# Pairing a minibinder with a strand of a Providencia stuartii fimbrial protein

An exposed β-strand poses a double chemical problem. Its backbone amides and carbonyls need hydrogen-bond partners at the right spacing, while its side chains, some greasy and some polar, need compatible neighbors. Here an 88-residue minibinder faces such a site on a fimbrial protein from Providencia stuartii. All structures and outcomes below are computed predictions, not measurements.

Target sequence, possibly a single domain: MYYLTIPFGIGSYYDLGVTPTKSLYRFTRTSGILITFELKDCDTSLGTTVKASFSGSTNNEGLLRFAPGSEAKGAGIGLEYLDGRPISIDGKSNYSVQLVDGDMLIRLKAYVQGEREALANKSLVAGDFNAIMTYALSYE

Starting binder sequence: KRKYRLLKQEIQLELSNKGGKLTLKVKLKIEYEDKNGEKRTLELESEFSVSINEDDDEEEYQKAFEEMMQFINDVMDAGIKAIDELMQ

Structure prediction before any mutation:
């Protein structure tokens, strides 16, 4: 059976307080945090790849927006591979994952990036935030 | 021998900079072959929430993570069981 378990936990927290605001003005984005997905009991006889896609409410720079009710403003969330290649949150881009038999890990980075206009106008608002992203795996 | 396959798994995740309610929404799309040999699709959707506090230690985070993993497995097992009953 092709059943994959995807862990998502400790890496879901970002601090966008006073210190991160200064960092966004200086460096545009945070270095990011590790997000790890575990695929369990993979069976390559059923297929050798799975396609991942990411979607959510994004701004015109492709950053995941903070959900309504968030205090923080002027920034969004980006995704990338560990080597810095970008991952689009557009629900249309597919990212192939090569499977191995048994258990394996997929590692990505999530980062906070200031929106260009908010950085230029120095209009970042610090505070609490949450954001919602959909992660889809297609098995074929 | 296998009479079903998972076509798609969709997981909605919440990203946050503080503790609170972490909600996991799981959608599964499973293709199976009925007793007449025709291909059919079962779609499942379920939602699970776990509380995470900003002062939780690593052990409490690991427990919440394991609960989310078990939930995903339980949804899949329920789907397979339902398919097995439909094929009788």
């Amino acid at each position: 059976m092709y059943y994959l378990t995807i862990p998502f936990g400790i890496g879901s927290y970002y601090d966008l307080g006073v210190t991160p605001t200064k960092s966004l003005y200086r460096f545009t984005r945070t270095s990011g945090i590790l997000i790890t997905f575990e695929l369990k009991d993979c069976d390559t006889s059923l297929g050798t790849t799975v396609k991942a896609s990411f979607s959510g409410s994004t701004n015109n720079e492709g950053l995941l927006r903070f959900a309504p009710g968030s205090e923080a403003k002027g920034a969004g969330i980006g995704l990338e591979y560990l080597d810095g290649r970008p991952i689009s949150i557009d629900g249309k881009s597919n990212y192939s994952v090569q499977l191995v038999d048994g258990d394996m890990l997929i590692r990505l980075k999530a980062y906070v990036q200031g929106e260009r206009e908010a950085l230029a106008n120095k209009s970042l608002v610090a505070g609490d935030f949450n954001a919602i992203m959909t992660y889809a795996l297609s098995y074929e | 021998k296998r009479k079903y396959r998972l076509l798609k798994q969709e997981i909605q995740l919440e990203l946050s900079n503080k503790g609170g309610k972490l909600t996991l929404k799981v959608k599964l799309k499973i293709e199976y072959e009925d007793k007449n040999g025709e291909k059919r699709t079962l779609e499942l959707e379920s939602e699970f929430s776990v509380s995470i506090n900003e002062d939780d230690d690593e052990e409490e985070y690991q427990k919440a993570f394991e609960e989310m993993m078990q939930f995903i497995n339980d949804v899949m097992d329920a789907g397979i069981k339902a398919i097995d009953e439909l094929m009788q």

At the start, the binder's first strand runs antiparallel to the target's F129 to Y139. Binder residues 7, 9, 11, 13, 15 and 17 form the backbone hydrogen bonds, and a binder helix makes further contacts alongside. Each trial mutates the parent sequence, meaning the best design so far, and is compared with it.

## Trial 1: N17R

Binder N17, near the end of the first strand, rests against target Y14, D128 and F129. It pairs with the F129 backbone, and its side chain hydrogen-bonds to the backbone of target G127 and F129. The binder is changed by N17R, and what the model predicts for binding is a large enhancement.

R17 keeps only the backbone pairing and side-chain contact with F129. The pose shifts, however: binder E14 reaches target I132, binder L15 trades target I77 for F129, and binder G19 bonds to target D128. A bulkier residue may seat this end of the strand better. The mutant becomes the parent sequence.

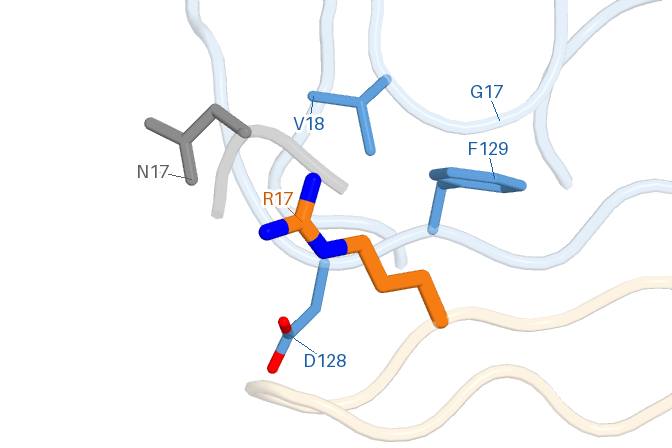
N17R near target D128 and F129, with the old binder overlaid on the new pose, the old side chain gray, the new one orange and target residues blue. In every panel, a dashed line is a polar contact in that particular model; the description keeps to bonds found in a majority of the models.

## Trial 2: I11G

Binder I11, in mid-strand, pairs with the backbone of target Y135 and leans on that residue. I11G is predicted to improve binding.

Glycine keeps the backbone pairing, and the binder resettles with its helix residue N73 against target E38. Glycine usually destabilizes a strand, but here removing a branched side chain may relieve crowding beside the tyrosine. I11G joins the parent sequence.

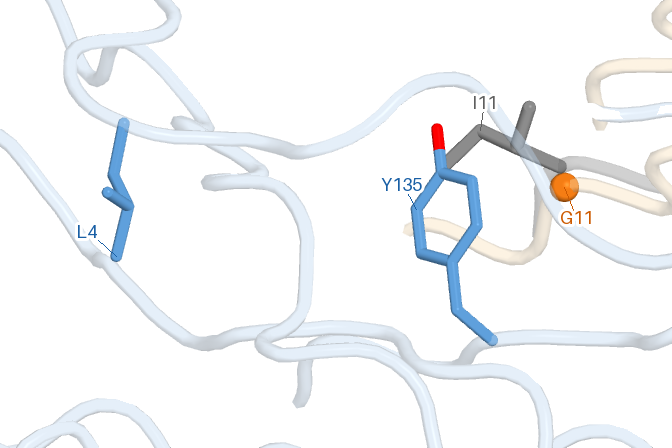
I11G beside target L4 and Y135.

## Trial 3: L28T

Binder L28, on the second strand, only grazes target Y135. Relative to the parent sequence, L28T makes a poorer predicted binder.

T28 hydrogen-bonds to Y135, but binder N73 loses its packing against target E38. Burying a hydroxyl costs hydration, and the smaller side chain may support the binder's core less well. The mutation is dropped.

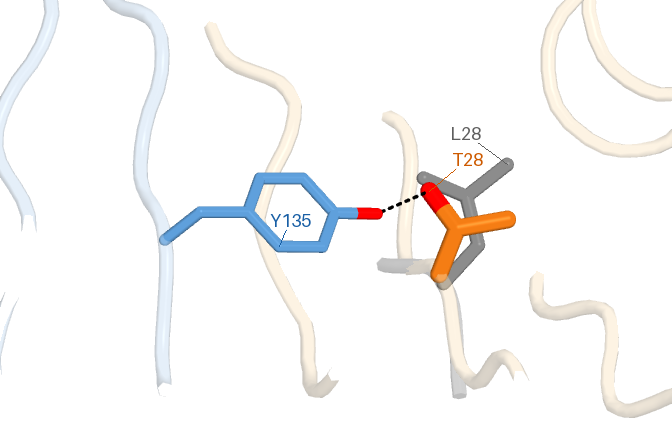
L28T next to target Y135.

## Trial 4: Y61R+N73L

Both positions lie on the binder's helix. Y61 has no lasting target contact, while N73 touches target E38 and hydrogen-bonds to the backbone of target T36 and E38. With Y61R+N73L, the expected consequence is impaired binding.

R61 meets target Y13 and hydrogen-bonds to Y14, and L73 moves to target T5 and I6. Binder Q9 switches its hydrogen bond from target Y139 to Y135. Leucine's inability to make asparagine's side-chain bonds is a plausible cause, but the mutations cannot be judged separately. Neither is kept.

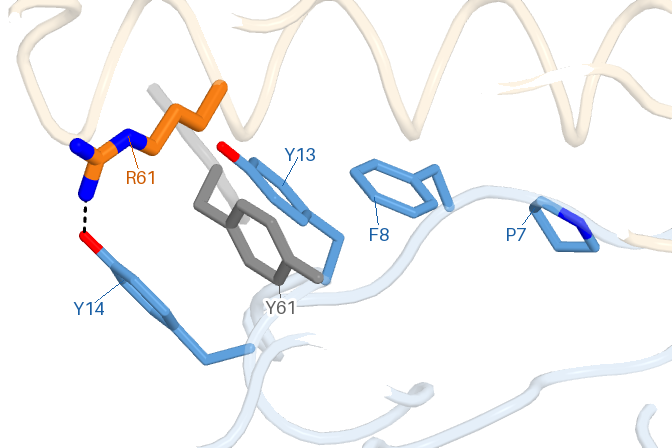
Y61R with target P7, F8, Y13 and Y14.

## Trial 5: E54I

Binder E54 sits in a loop, without a persistent target contact. E54I probably impairs binding severely, according to the model.

I54 finds no partner either, yet distant contacts change. Binder R2 releases the backbone of target K40, binder Q9 swaps target Y139 for Y135, and binder L13 comes off Y135. Local contacts do not explain this, so the effect may pass through the binder's own conformation. E54 stays.

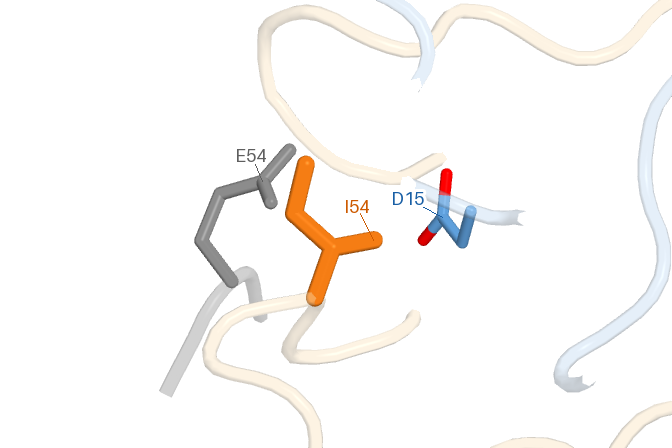
E54I and target D15, with the old binder overlaid on the new pose.

## Trial 6: E14N

Binder E14, on the first strand, hydrogen-bonds to target N130 and lies against both N130 and I132. E14N yields a much poorer binder than the parent sequence in the prediction.

N14 still bonds to N130 but loses the packing, and binder Q9 again moves to target Y135. Asparagine is shorter and uncharged, which suggests that a hydrogen bond alone cannot replace glutamate's reach or charge. The parent sequence stands.

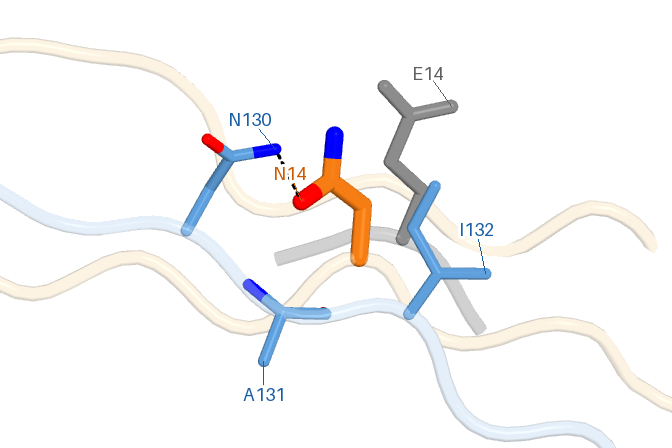
E14N opposite target N130, A131 and I132.

## Trial 7: E58K

Binder E58, early in the helix, brushes target I6 and Y14. E58K reverses its charge, with no net effect predicted on binding.

K58 lies against target Y13. This looks like a peripheral position, where either charge can stay hydrated. The mutation is not carried forward.

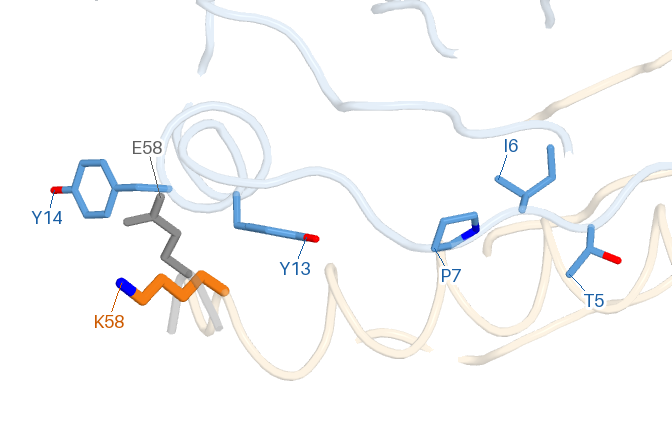
E58K near target I6, Y13 and Y14.

## Trial 8: L6I

Binder L6, early in the first strand, sits against target Y139. L6I is expected to make no real difference to binding.

Isoleucine preserves the contact, so either hydrophobic shape seems to suit the tyrosine. Binder R2 loses its bond to target K40 without evident cost. L6 is retained.

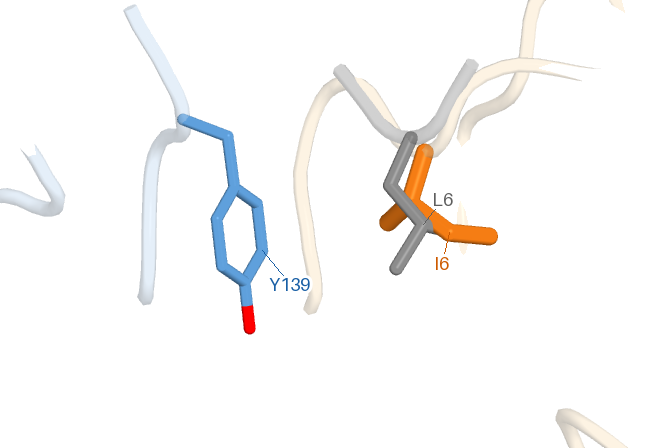
L6I beside target Y139.

## Trial 9: Y4H+L15I

Binder Y4, in the opening loop, skims target L46. Binder L15 pairs with the backbone of target A131 and nestles against F129. Relative to the parent sequence, Y4H+L15I gives a weaker predicted binder.

H4 remains marginal, while I15 keeps the pairing but loses F129. Isoleucine branches closer to the backbone and may fit the ring less well, though Y4H could also contribute. Both are discarded.

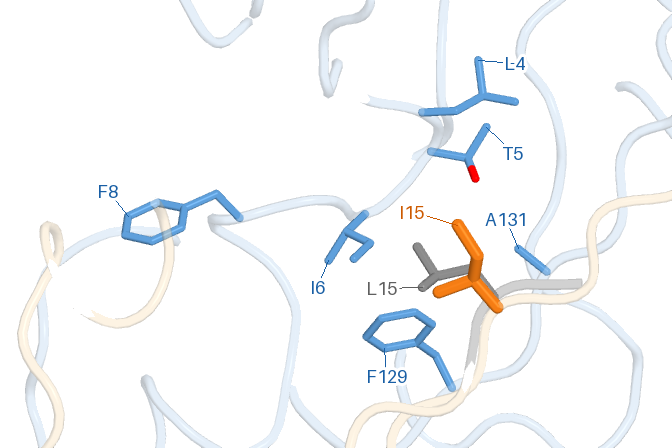
L15I among target residues including I6, F8, F129 and A131.

## Trial 10: E54W

The binder's loop residue E54, which has no stable partner on the target, is changed by E54W. What follows in the model is a large impairment of binding.

W54 makes no lasting contact. As with isoleucine, binder R2 lets go of target K40 and binder Q9 turns to target Y135, and this time binder L15 also leaves target F129. The cause again appears indirect, and the mutation is dropped.

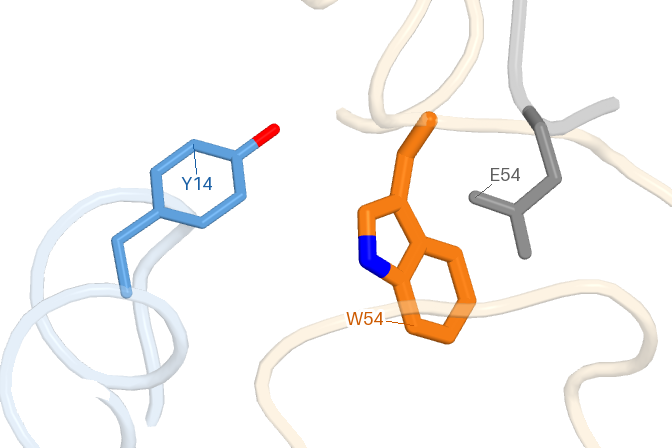
E54W and target Y14, with the old binder overlaid on the new pose.

## Trial 11: S16A+E54D

Binder S16, on the first strand, touches target N130, whereas binder E54 stays clear of the target. S16A+E54D is predicted to impair binding greatly.

A16 still touches N130 and D54 gains no partner, but the same changes at binder R2 and Q9 recur. The resemblance to the other position 54 mutants suggests that even an acidic substitute may not replace glutamate, although S16A is not ruled out. The parent sequence is unchanged.

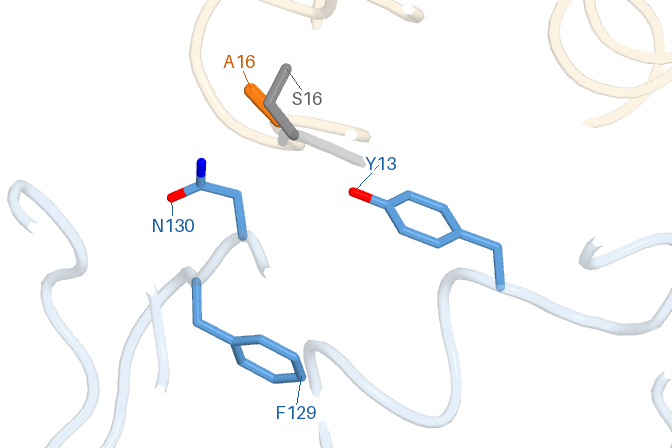
S16A with target Y13, F129 and N130.

## Trial 12: D56N

Binder D56, in the loop before the helix, has only slight contact with target Y13. D56N makes a binder computed to be about equivalent to the parent sequence.

N56 forms a backbone hydrogen bond to Y13, which presumably adds little at so exposed an edge. It is not adopted.

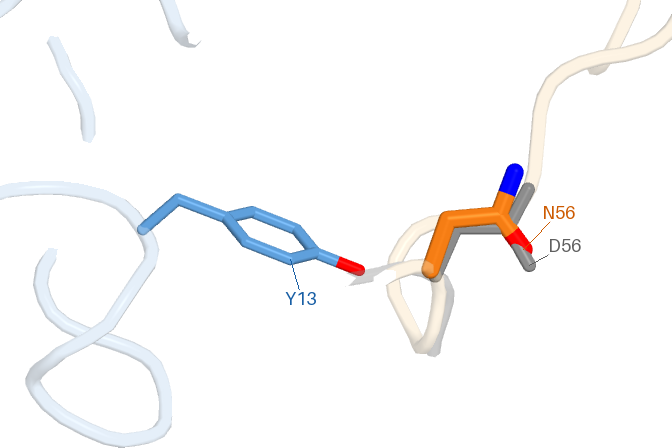
D56N next to target Y13.

## Trial 13: Q70R

Binder Q70, on the helix, just reaches target E38. After Q70R, the prediction for binding is essentially no change.

Arginine could in principle form a salt bridge with E38, but R70 holds no lasting target contact and probably stays in solvent. Q70 remains.

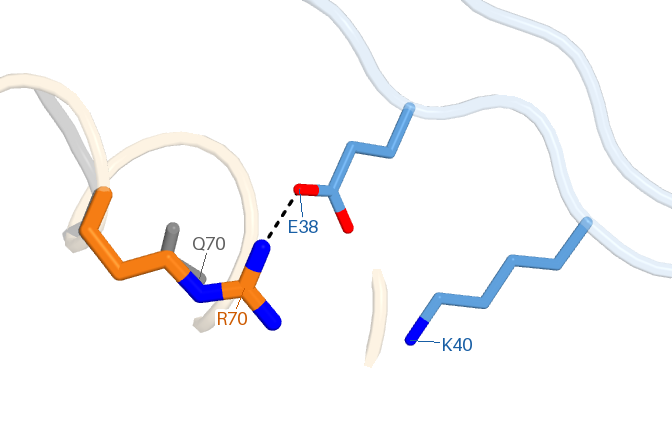
Q70R near target E38 and K40.

## Trial 14: E58F

The binder's helix residue E58 lightly contacts target I6 and Y14. E58F probably makes no difference to binding, by the computed comparison.

F58 settles against I6. With acidic, basic and aromatic residues all faring alike, this position seems to contribute little. The mutation is set aside.

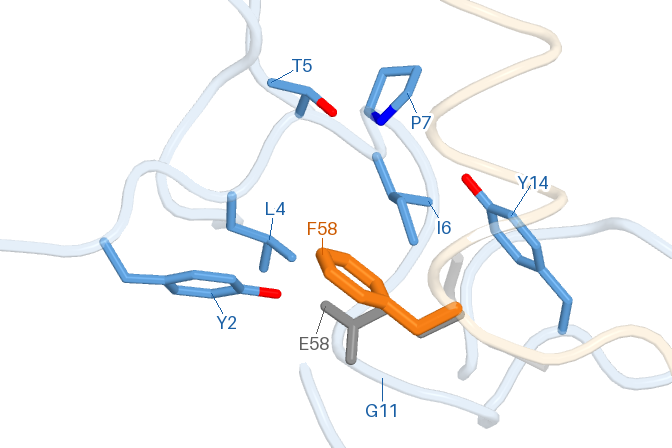
E58F among target residues including I6, P7 and Y14.

## Trial 15: R2N

Binder R2, in the opening loop, hydrogen-bonds to the backbone of target K40 and forms a salt bridge with target D41. Relative to the parent sequence, R2N gives a binder of similar predicted strength.

N2 gives up those interactions and touches target L46. Water probably competes well for such exposed polar groups. The result also suggests that losing the K40 bond did not cause the earlier large declines. R2 is kept.

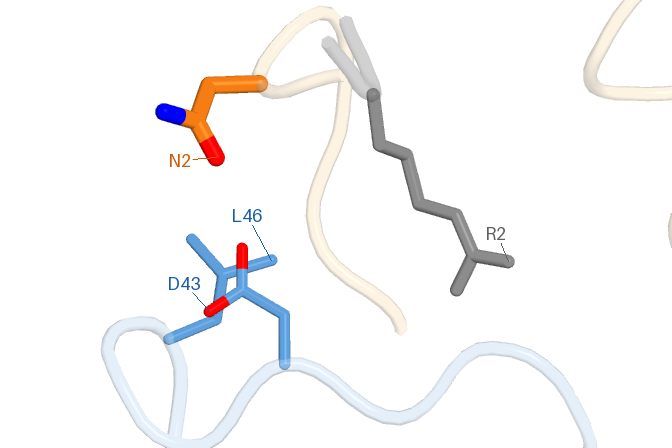
R2N near target D43 and L46, with the old binder overlaid on the new pose.

## Trial 16: E14V

Binder E14 lies across target N130 and I132, with a hydrogen bond to N130. The binder is changed by E14V, and a severe impairment of binding is predicted.

V14 makes only glancing contact with target S12, N130 and A131, and the binder takes a different pose. Valine favors strands, but like asparagine it lacks glutamate's length and charge, and its side chain cannot hydrogen-bond. E14 stays.

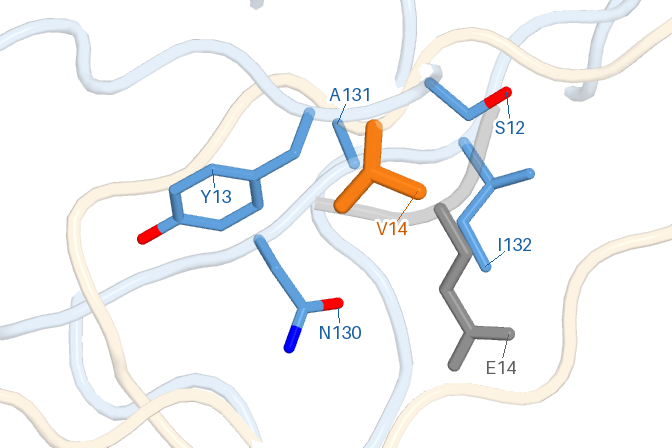
E14V with target S12, N130, A131 and I132.

## Trial 17: R17Y+M69F

Binder R17 pairs with the backbone of target F129 and rests against that residue. Binder M69, on the helix, touches target I35. R17Y+M69F is expected to improve binding.

Y17 keeps both kinds of contact with F129, while F69 covers target I33 as well as I35. Aromatic rings plausibly suit these hydrophobic neighbors, but neither mutation can be credited alone. Both enter the parent sequence.

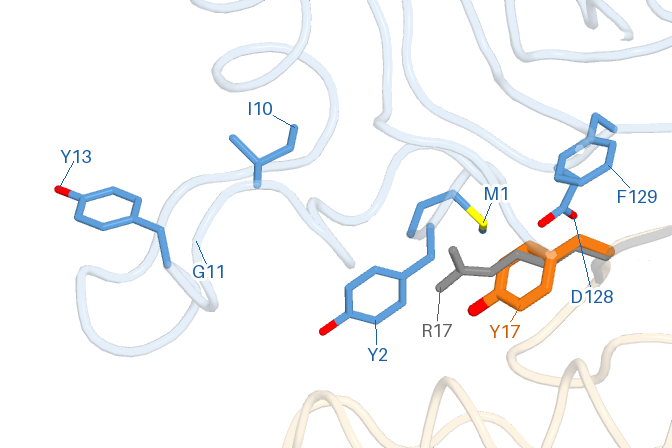
R17Y among target residues including Y13, D128 and F129.

## Trial 18: D57T

Binder D57, in the loop just before the helix, has no enduring target contact. D57T leaves predicted binding about level with the parent sequence.

T57 also finds no partner. Binder K1 loses a salt bridge to target D43, which suggests that this contact is dispensable. The mutation is not retained.

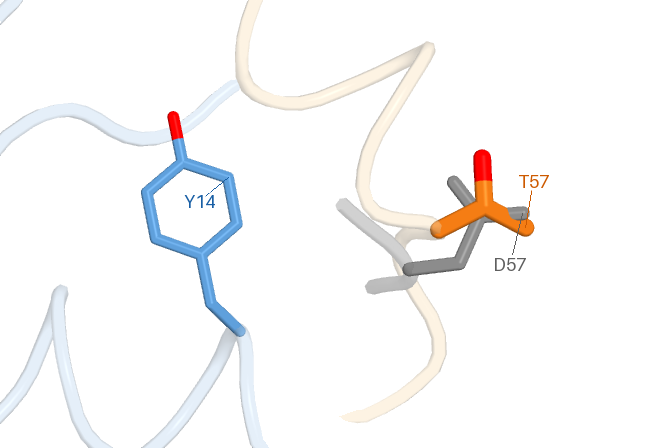
D57T and target Y14.

## The resulting design

The best design comes from trial 17 and differs from the start by I11G+N17Y+M69F. It is predicted to bind far better than the starting binder, and its modelled interface is confident.

Final binder sequence: KRKYRLLKQEGQLELSYKGGKLTLKVKLKIEYEDKNGEKRTLELESEFSVSINEDDDEEEYQKAFEEMFQFINDVMDAGIKAIDELMQ

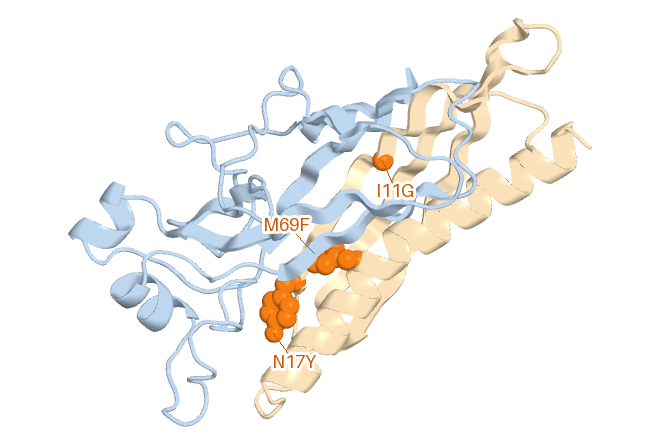
The final complex, with the target pale blue, the binder pale orange and side chains that differ from the start as orange spheres.

## What this target asks of a binder

The predictions favor an antiparallel strand whose residues 7 to 17 pair alternately with target Y139 to F129. Along it they favor glycine over isoleucine at binder position 11, opposite target Y135, and glutamate at 14, across target N130 and I132. Leucine at 15 and a large residue at 17, arginine or tyrosine, accompany the better designs by meeting target F129. Binder Q9 hydrogen-bonds to target Y139 in the best design, and its switch to Y135 repeatedly accompanies poorer predictions.

On the binder's helix, the favored arrangement has phenylalanine at 69 over target I33 and I35, and asparagine at 73 bonding to the backbone of target T36 and E38. Both positions were tested only in paired mutations.

The predictions argue against shortening binder E14, putting threonine in place of L28, or replacing E54 despite its lack of target contacts. Binder positions 2, 6, 56, 57, 58 and 70 tolerate the substitutions tried, but new contacts at these margins bring no predicted gain.